A minibinder for large ribosomal subunit protein uL23

The target was large ribosomal subunit protein uL23 from Lachnoclostridium phytofermentans.

Target sequence: MANLKYYDVILKPIVTEKSMNSMSEKKYSFSVHPEATKTQVKEAVEKMFAGTKVASVNTMNLEGKNRRRGNTSGKTSKTKKAIVQLTADSAEIEIFTGL

Starting binder sequence: SEIELLREILRVLRELLRRMREKPNPFDFSEEDRRLFRRLMELRARYRPERFRYPFEEYEGYSGLEMVIDIRFYYFLMKMRFEEAERQ

Predicted structure:
């Protein structure tokens, strides 16, 4: 089984109007490694962002997108979206501070 | 080398973070800030070409909000990767 390090689990934050509206409920969206489990996402969030406590994780597998760029064409890698709900007593995730 | 590239990425990230802290509105990116962000995207594509093959397309047209969040997140990520690379 692959040793997926916690810093390889969470790939980038997803910032949309919908995801920003959910942050008031301590609900955050991330793009995560396609092979990451809900447990791995939880552990990665809690380890990367001190003081956070994850209540639940929901994941959605997303098909890769076609790209047309220069002399190459092909699909991007498959992605996985994770929606992370923090507990009411959790710290907020630092990167979104001041939004 | 990989560690030299990570060092340069962190240098650019720290510079962007410093500039963001010094602004009255951290989301108000000047042309110079956007040039630094494009430099970061280029370095990121060199570091992880399998993940960032189309760096300009993904980040072209980012708002200041999107850039701030991306910079903050990537800084956390790259610090952890740099620390791992040093242990090896």
């Amino acid at each position: 089984m692959a040793n997926l390090k916690y810093y390889d689990v969470i790939l980038k934050p997803i910032v949309t109007e919908k995801s920003m509206n959910s942050m008031s409920e301590k609900k955050y969206s991330f793009s995560v490694h396609p092979e990451a489990t809900k447990t791995q996402v939880k552990e990665a969030v809690e380890k990367m962002f001190a003081g956070t406590k994850v209540a639940s994780v929901n994941t959605m597998n997303l098909e890769g997108k076609n790209r047309r760029r220069g002399n190459t064409s092909g699909k991007t890698s498959k992605t996985k979206k994770a929606i992370v709900q923090l507990t009411a007593d959790s710290a907020e995730i630092e990167i979104f501070t001041g939004l | 080398s990989e560690i030299e590239l990570l060092r340069e990425i962190l240098r650019v990230l720290r510079e962007l973070l410093r500039r963001m802290r010094e602004k009255p509105n951290p989301f108000d990116f000047s042309e110079e800030d956007r040039r630094l962000f494009r430099r970061l995207m280029e370095l990121r594509a060199r570091y992880r070409p399998e993940r960032f093959r189309y760096p300009f397309e993904e980040y072209e047209g980012y708002s200041g909000l999107e850039m701030v969040i991306d910079i903050r997140f990537y800084y956390f990520l790259m610090k952890m990767r740099f620390e791992e690379a040093e242990r090896q």

All structures and effects described here came from computation, and none was measured by experiment.

As a variant of the starting design, F27H/L77F was predicted to be a weaker binder. The binder's loop residue F27 had rested against target L99, whereas histidine found no lasting partner. In the binder's helix 3, position 77 met target Y7 as either leucine or phenylalanine. Binder Y62 also lost its hydrogen bond to target K12. Giving up the nonpolar contact with L99 may have contributed, and the starting design was kept.

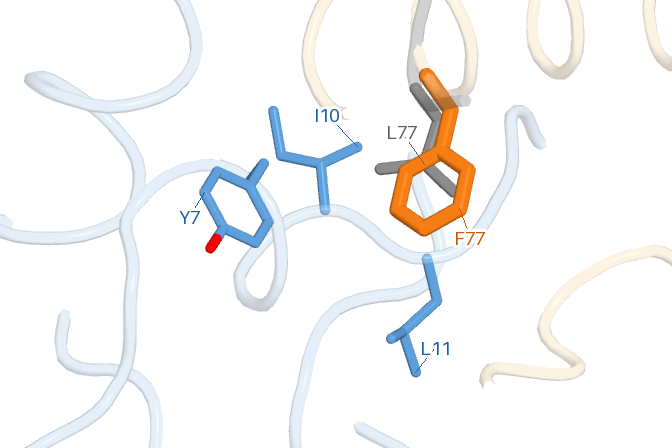
L77F beside target Y7, I10 and L11, with the old side chain in gray, the new one in orange and target residues in blue. These views use one predicted model apiece and draw its polar contacts as dashes; some don't hold up in repeat predictions, and the text doesn't count them.

The interface after Y54Q/R72F was predicted to be far less stable. In helix 3, binder R72 had lain against target I95 and hydrogen-bonded to the backbone of I95 and T97, while binder Y54 had only grazed target R69. The mutant could not be placed reliably on the target and was discarded. A phenylalanine side chain cannot donate hydrogen bonds, which made R72F the likelier cause.

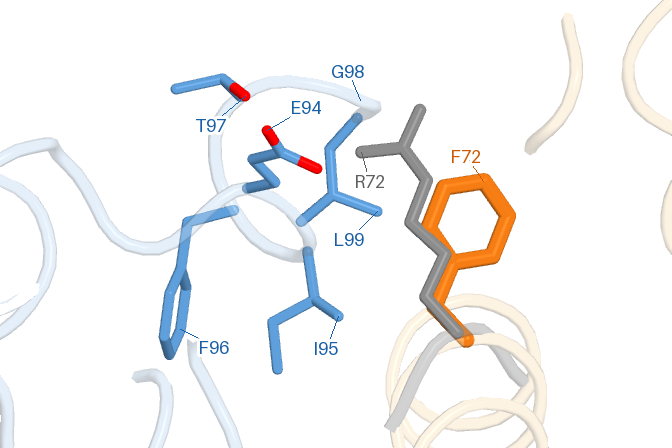
R72F with the target segment from E94 to L99.

Carrying R51L/D70H, the binder was expected to attach more firmly. In the binder's loop, L51 kept the arginine's contact with target L11, added target H33 and formed a backbone hydrogen bond to target S77. In helix 3, H70 settled against target P13, where aspartate had made no steady contact. Binder F56 gained target R67, S73 and G74, although binder Y62 lost its bond to target K12. Broader packing probably explained the gain, and this mutant became the best design so far.

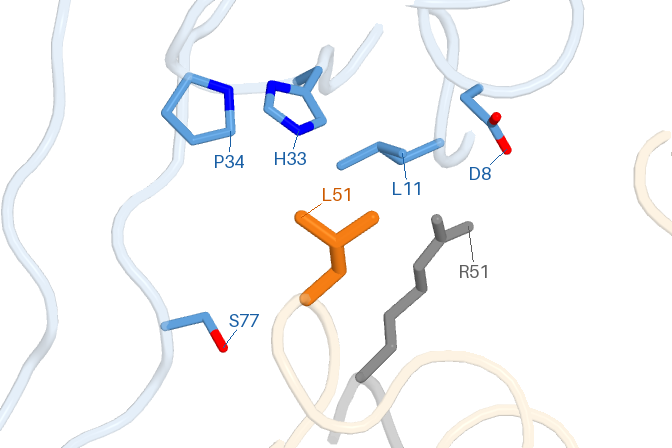
R51L with target D8, L11, H33, P34 and S77.

Under H70R/L77M, predicted binding was far worse. Binder R70 exchanged the histidine's packing on target P13 for a positive charge close to target K12, a likely source of repulsion. Binder M77 only brushed target Y7 and M48, against which leucine had packed. The binder's salt bridges from E57 to target K12 and from E58 to target R67 vanished, as did the bond to target S77. Neither mutation was kept.

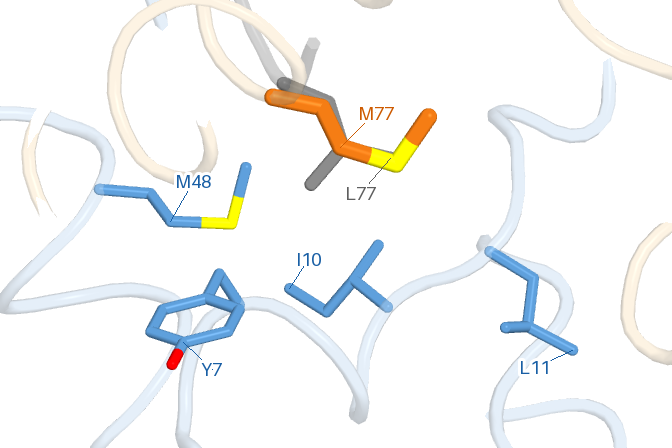
L77M with target Y7, I10, L11 and M48.

When edited by L5F, the binder was predicted to bind more strongly. Position 5 lay in helix 1 and had no steady target contact before or after. Elsewhere, binder E58 gave up its salt bridge with target R67 and replaced binder E57 as the partner of target K12. These contacts did not explain the gain, but L5F was carried forward.

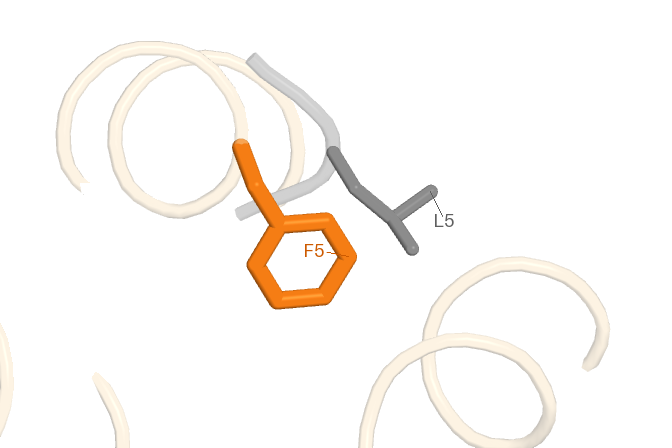
L5F, with no target residue close enough to be drawn.

Engagement of the target by the M80F mutant waned in the prediction. In helix 3, methionine had packed against target Y6 and M48, whereas phenylalanine met Y7 and M48. Binder E84 gained a salt bridge with target K5, but binder F73 lost target M48, and binder Y74 lost its hydrogen bond to the backbone of target L11. The rigid ring may have disturbed its neighbors, and methionine was retained.

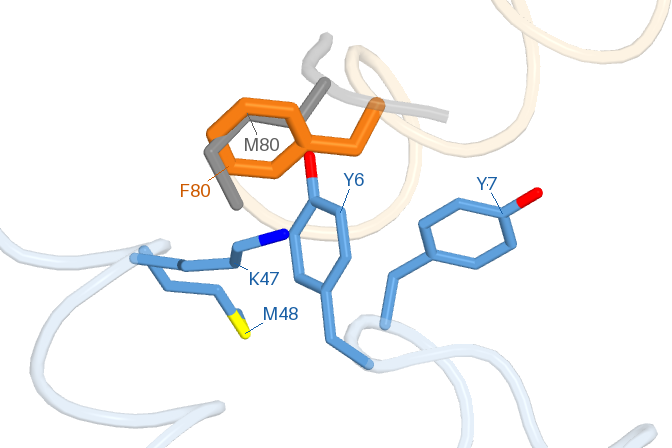
M80F with target Y6, Y7, K47 and M48.

As a variant of the best design so far, I69F was computed to be about as effective a binder. The isoleucine, in helix 3, had touched target P13, V15, M20, I95, F96 and L99, of which phenylalanine kept only V15, F96 and L99. Broad contact at this position therefore seemed dispensable. The mutation was not adopted.

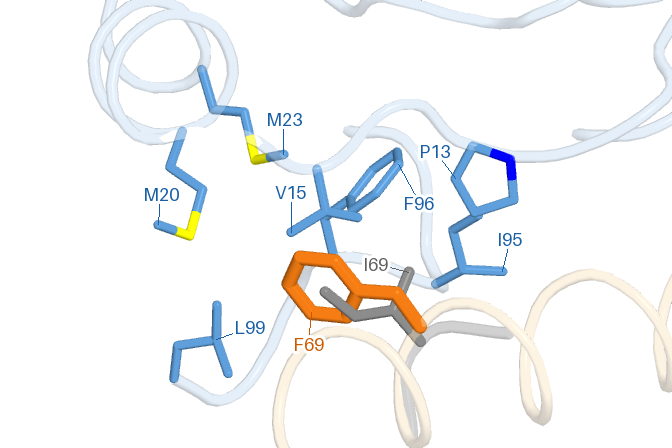
I69F with target P13, V15, M20, M23, I95, F96 and L99.

The modelled interface after R21E/L65K was less stable. Binder position 21, in helix 1, made no steady target contact with either charge. In helix 3, K65 still lay against target L99, as leucine had. Bringing a charge to this nonpolar spot was a plausible cost, though an indirect effect of R21E could not be excluded. Both mutations were dropped.

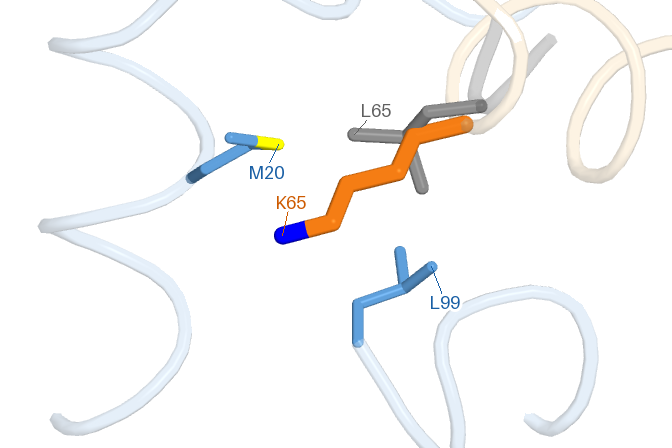
L65K with target M20 and L99.

Carrying R53D/R81M, the binder was expected to attach less firmly. Its loop residue R53 had only skimmed target S77, and aspartate held no contact, while position 81 in helix 3 stayed against target Y7. The loop's other contacts shifted: binder L51 traded target L11 for D8, binder Y54 reached target K12, and binder F56 and E50 lost target R67 and S77, respectively. This rearrangement may have caused the decline, and the mutant was set aside.

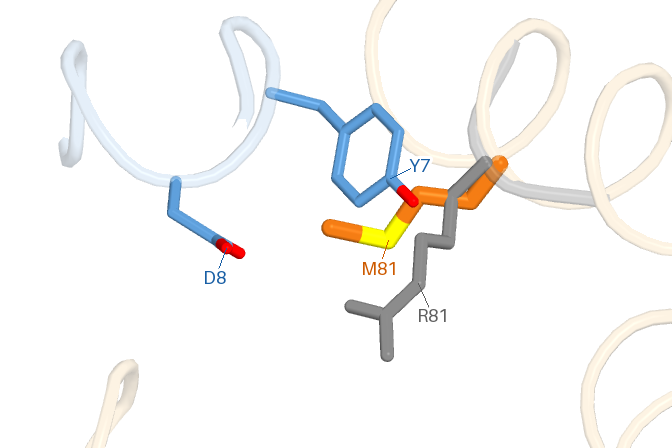
R81M with target Y7 and D8.

Under I69A/M80I, predicted binding was essentially unaffected. Binder A69 kept only target P13 from the isoleucine's broad patch, while binder I80 added target Y7 to the methionine's partners, Y6 and M48. Binder E50 lost its backbone hydrogen bond to target S77. Gains and losses may have balanced, and the best design so far stayed unchanged.

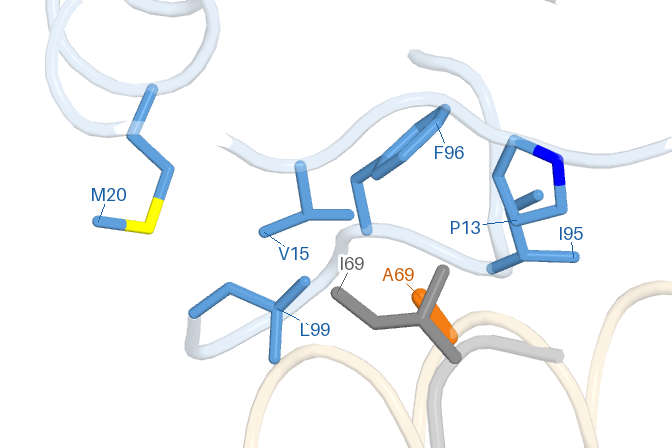
I69A with target P13, V15, M20, I95, F96 and L99.

When edited by E66Q/F76L, the binder was predicted to bind more strongly. Both positions lay in helix 3. Q66 rested on target V15 as glutamate had, and L76 kept target F49 and E94 while releasing I95. Binder F73 gained contact with target F49. Removing a charge beside valine may have helped, or the smaller leucine may have made room for F73. Both mutations were carried forward.

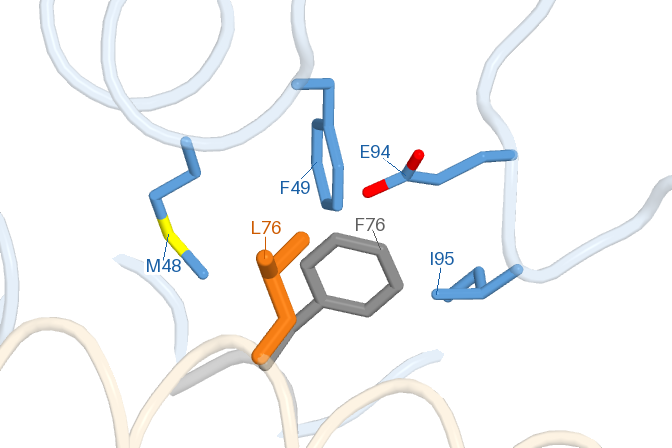
F76L with target M48, F49, E94 and I95.

Engagement of the target by the I69A/M80I mutant, made on this new background, intensified in the prediction. Binder A69 held target F96 as well as P13, giving up V15, I95 and L99. Binder I80 exchanged target Y6 for Y7 and kept M48, while binder L51 lost target P34. Since the same pair had earlier been neutral, its benefit apparently depended on Q66, L76 or both, nearby on the same helix. The pair joined the best design so far.

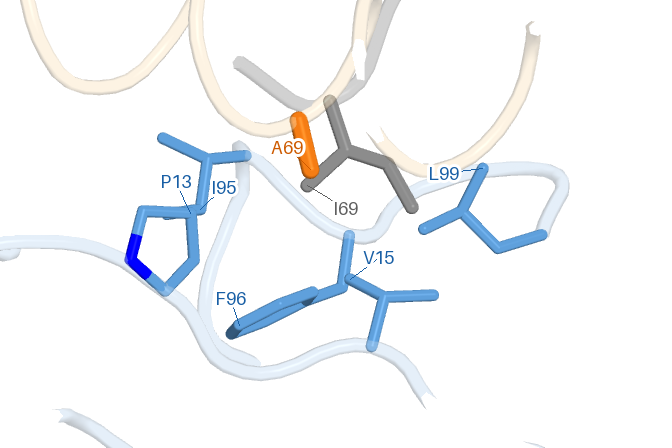
I69A with target P13, V15, I95, F96 and L99.

As a variant of that design, L65F was predicted to be a roughly equal binder. Phenylalanine covered target M20 and L99 just as leucine had, suggesting that either large nonpolar side chain suited the site. Leucine was retained.

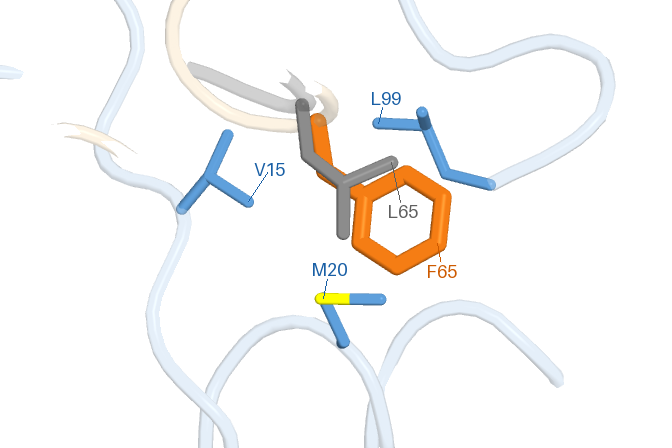
L65F with target V15, M20 and L99.

The interface after F27S/E84I was computed to be far less stable. Binder S27 lost the phenylalanine's contact with target L99, while I84 in helix 3 remained on target Y7. The binder shifted, gaining contacts with target V15 and K12 but losing the salt bridge from its R48 to target D8 and the packing of its L51 and F52 on target L11. As with F27H, a nonpolar anchor may have been removed, though neither mutation at position 27 was tested alone. The mutant was discarded.

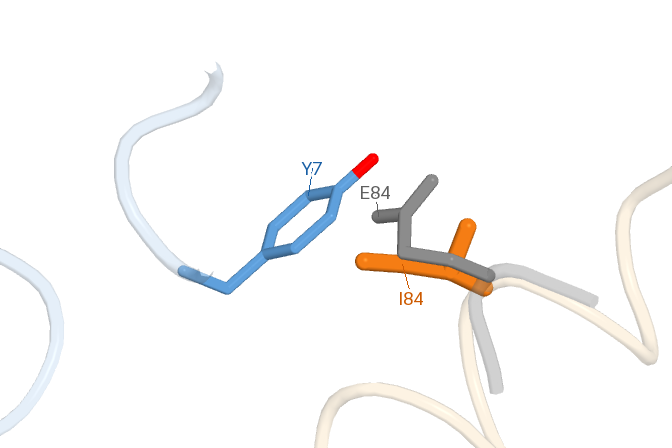
E84I with target Y7.

Carrying I80W, the binder was expected to attach less firmly. Tryptophan kept target Y7 and M48 and also reached Y6 and K47, but binder A69 came away from target P13. Together with M80F, this suggested that an aromatic ring here cost packing elsewhere along helix 3. Isoleucine was kept.

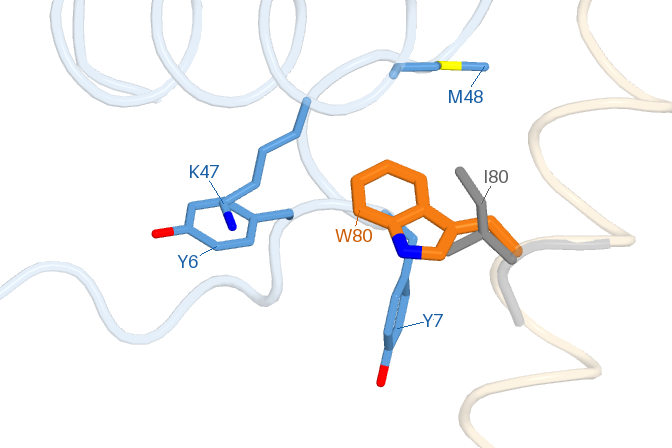
I80W with target Y6, Y7, K47 and M48.

Under L65G/F73W, predicted binding was worse. Binder G65 scarcely reached target L99 and lost M20. Binder W73 kept the phenylalanine's partners except target K12 and hydrogen-bonded to the backbone of target L11, while binder Y74 lost its own bond there. Binder F56 and L77 lost target G74 and M48, respectively, and new polar contacts with target K12 and V15 evidently did not compensate. Either glycine's lack of a side chain or tryptophan's bulk could have been responsible, and neither was kept.

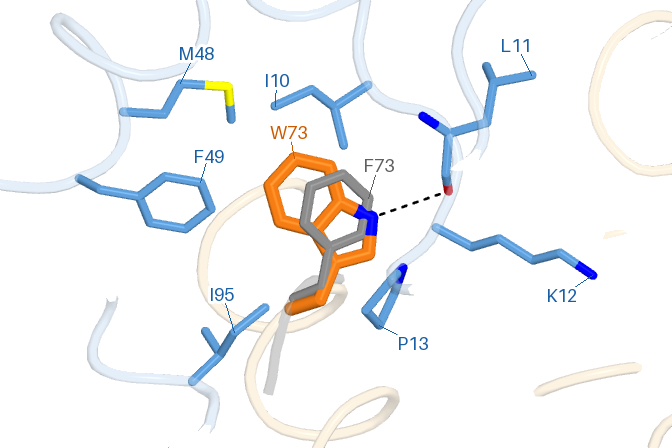
F73W with target I10, L11, K12, P13, M48, F49 and I95.

The best design overall carried L5F/R51L/E66Q/I69A/D70H/F76L/M80I and was predicted to bind far better than the starting design.

Final binder sequence: SEIEFLREILRVLRELLRRMREKPNPFDFSEEDRRLFRRLMELRARYRPELFRYPFEEYEGYSGLQMVAHIRFYYLLMKIRFEEAERQ

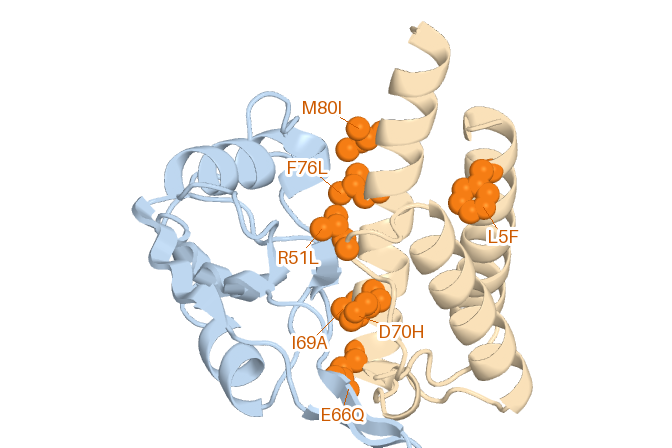
The final complex, with the target in pale blue, the binder in pale orange and side chains that differ from the start as orange spheres.

The predictions favored a binder that laid a largely nonpolar face of helix 3 on the target. Binder F73 sat at its center, among target I10 to P13, M48, F49 and I95. Aliphatic side chains at binder positions 76, 77 and 80 covered target Y7, M48 and F49, while binder F27 and a leucine or phenylalanine at 65 met target L99. Histidine at binder position 70 suited target P13, and alanine sufficed at 69, at least alongside I80.

The favored polar contacts were hydrogen bonds from binder R72 and Y74 to the target backbone, with salt bridges from binder R48 and R81 to target D8 and from binder E58 to target R67. In the binder's loop, nonpolar L51 and F52 covered target L11, and F56 lay on the target strands around R67 and G74.

The clearest thing to avoid was an aromatic ring at binder position 80. With less certainty, because the mutations came in pairs, the predictions also disfavored replacing the binder's R72 or F27, placing lysine or glycine at 65, and putting a positive charge at 70, beside target K12.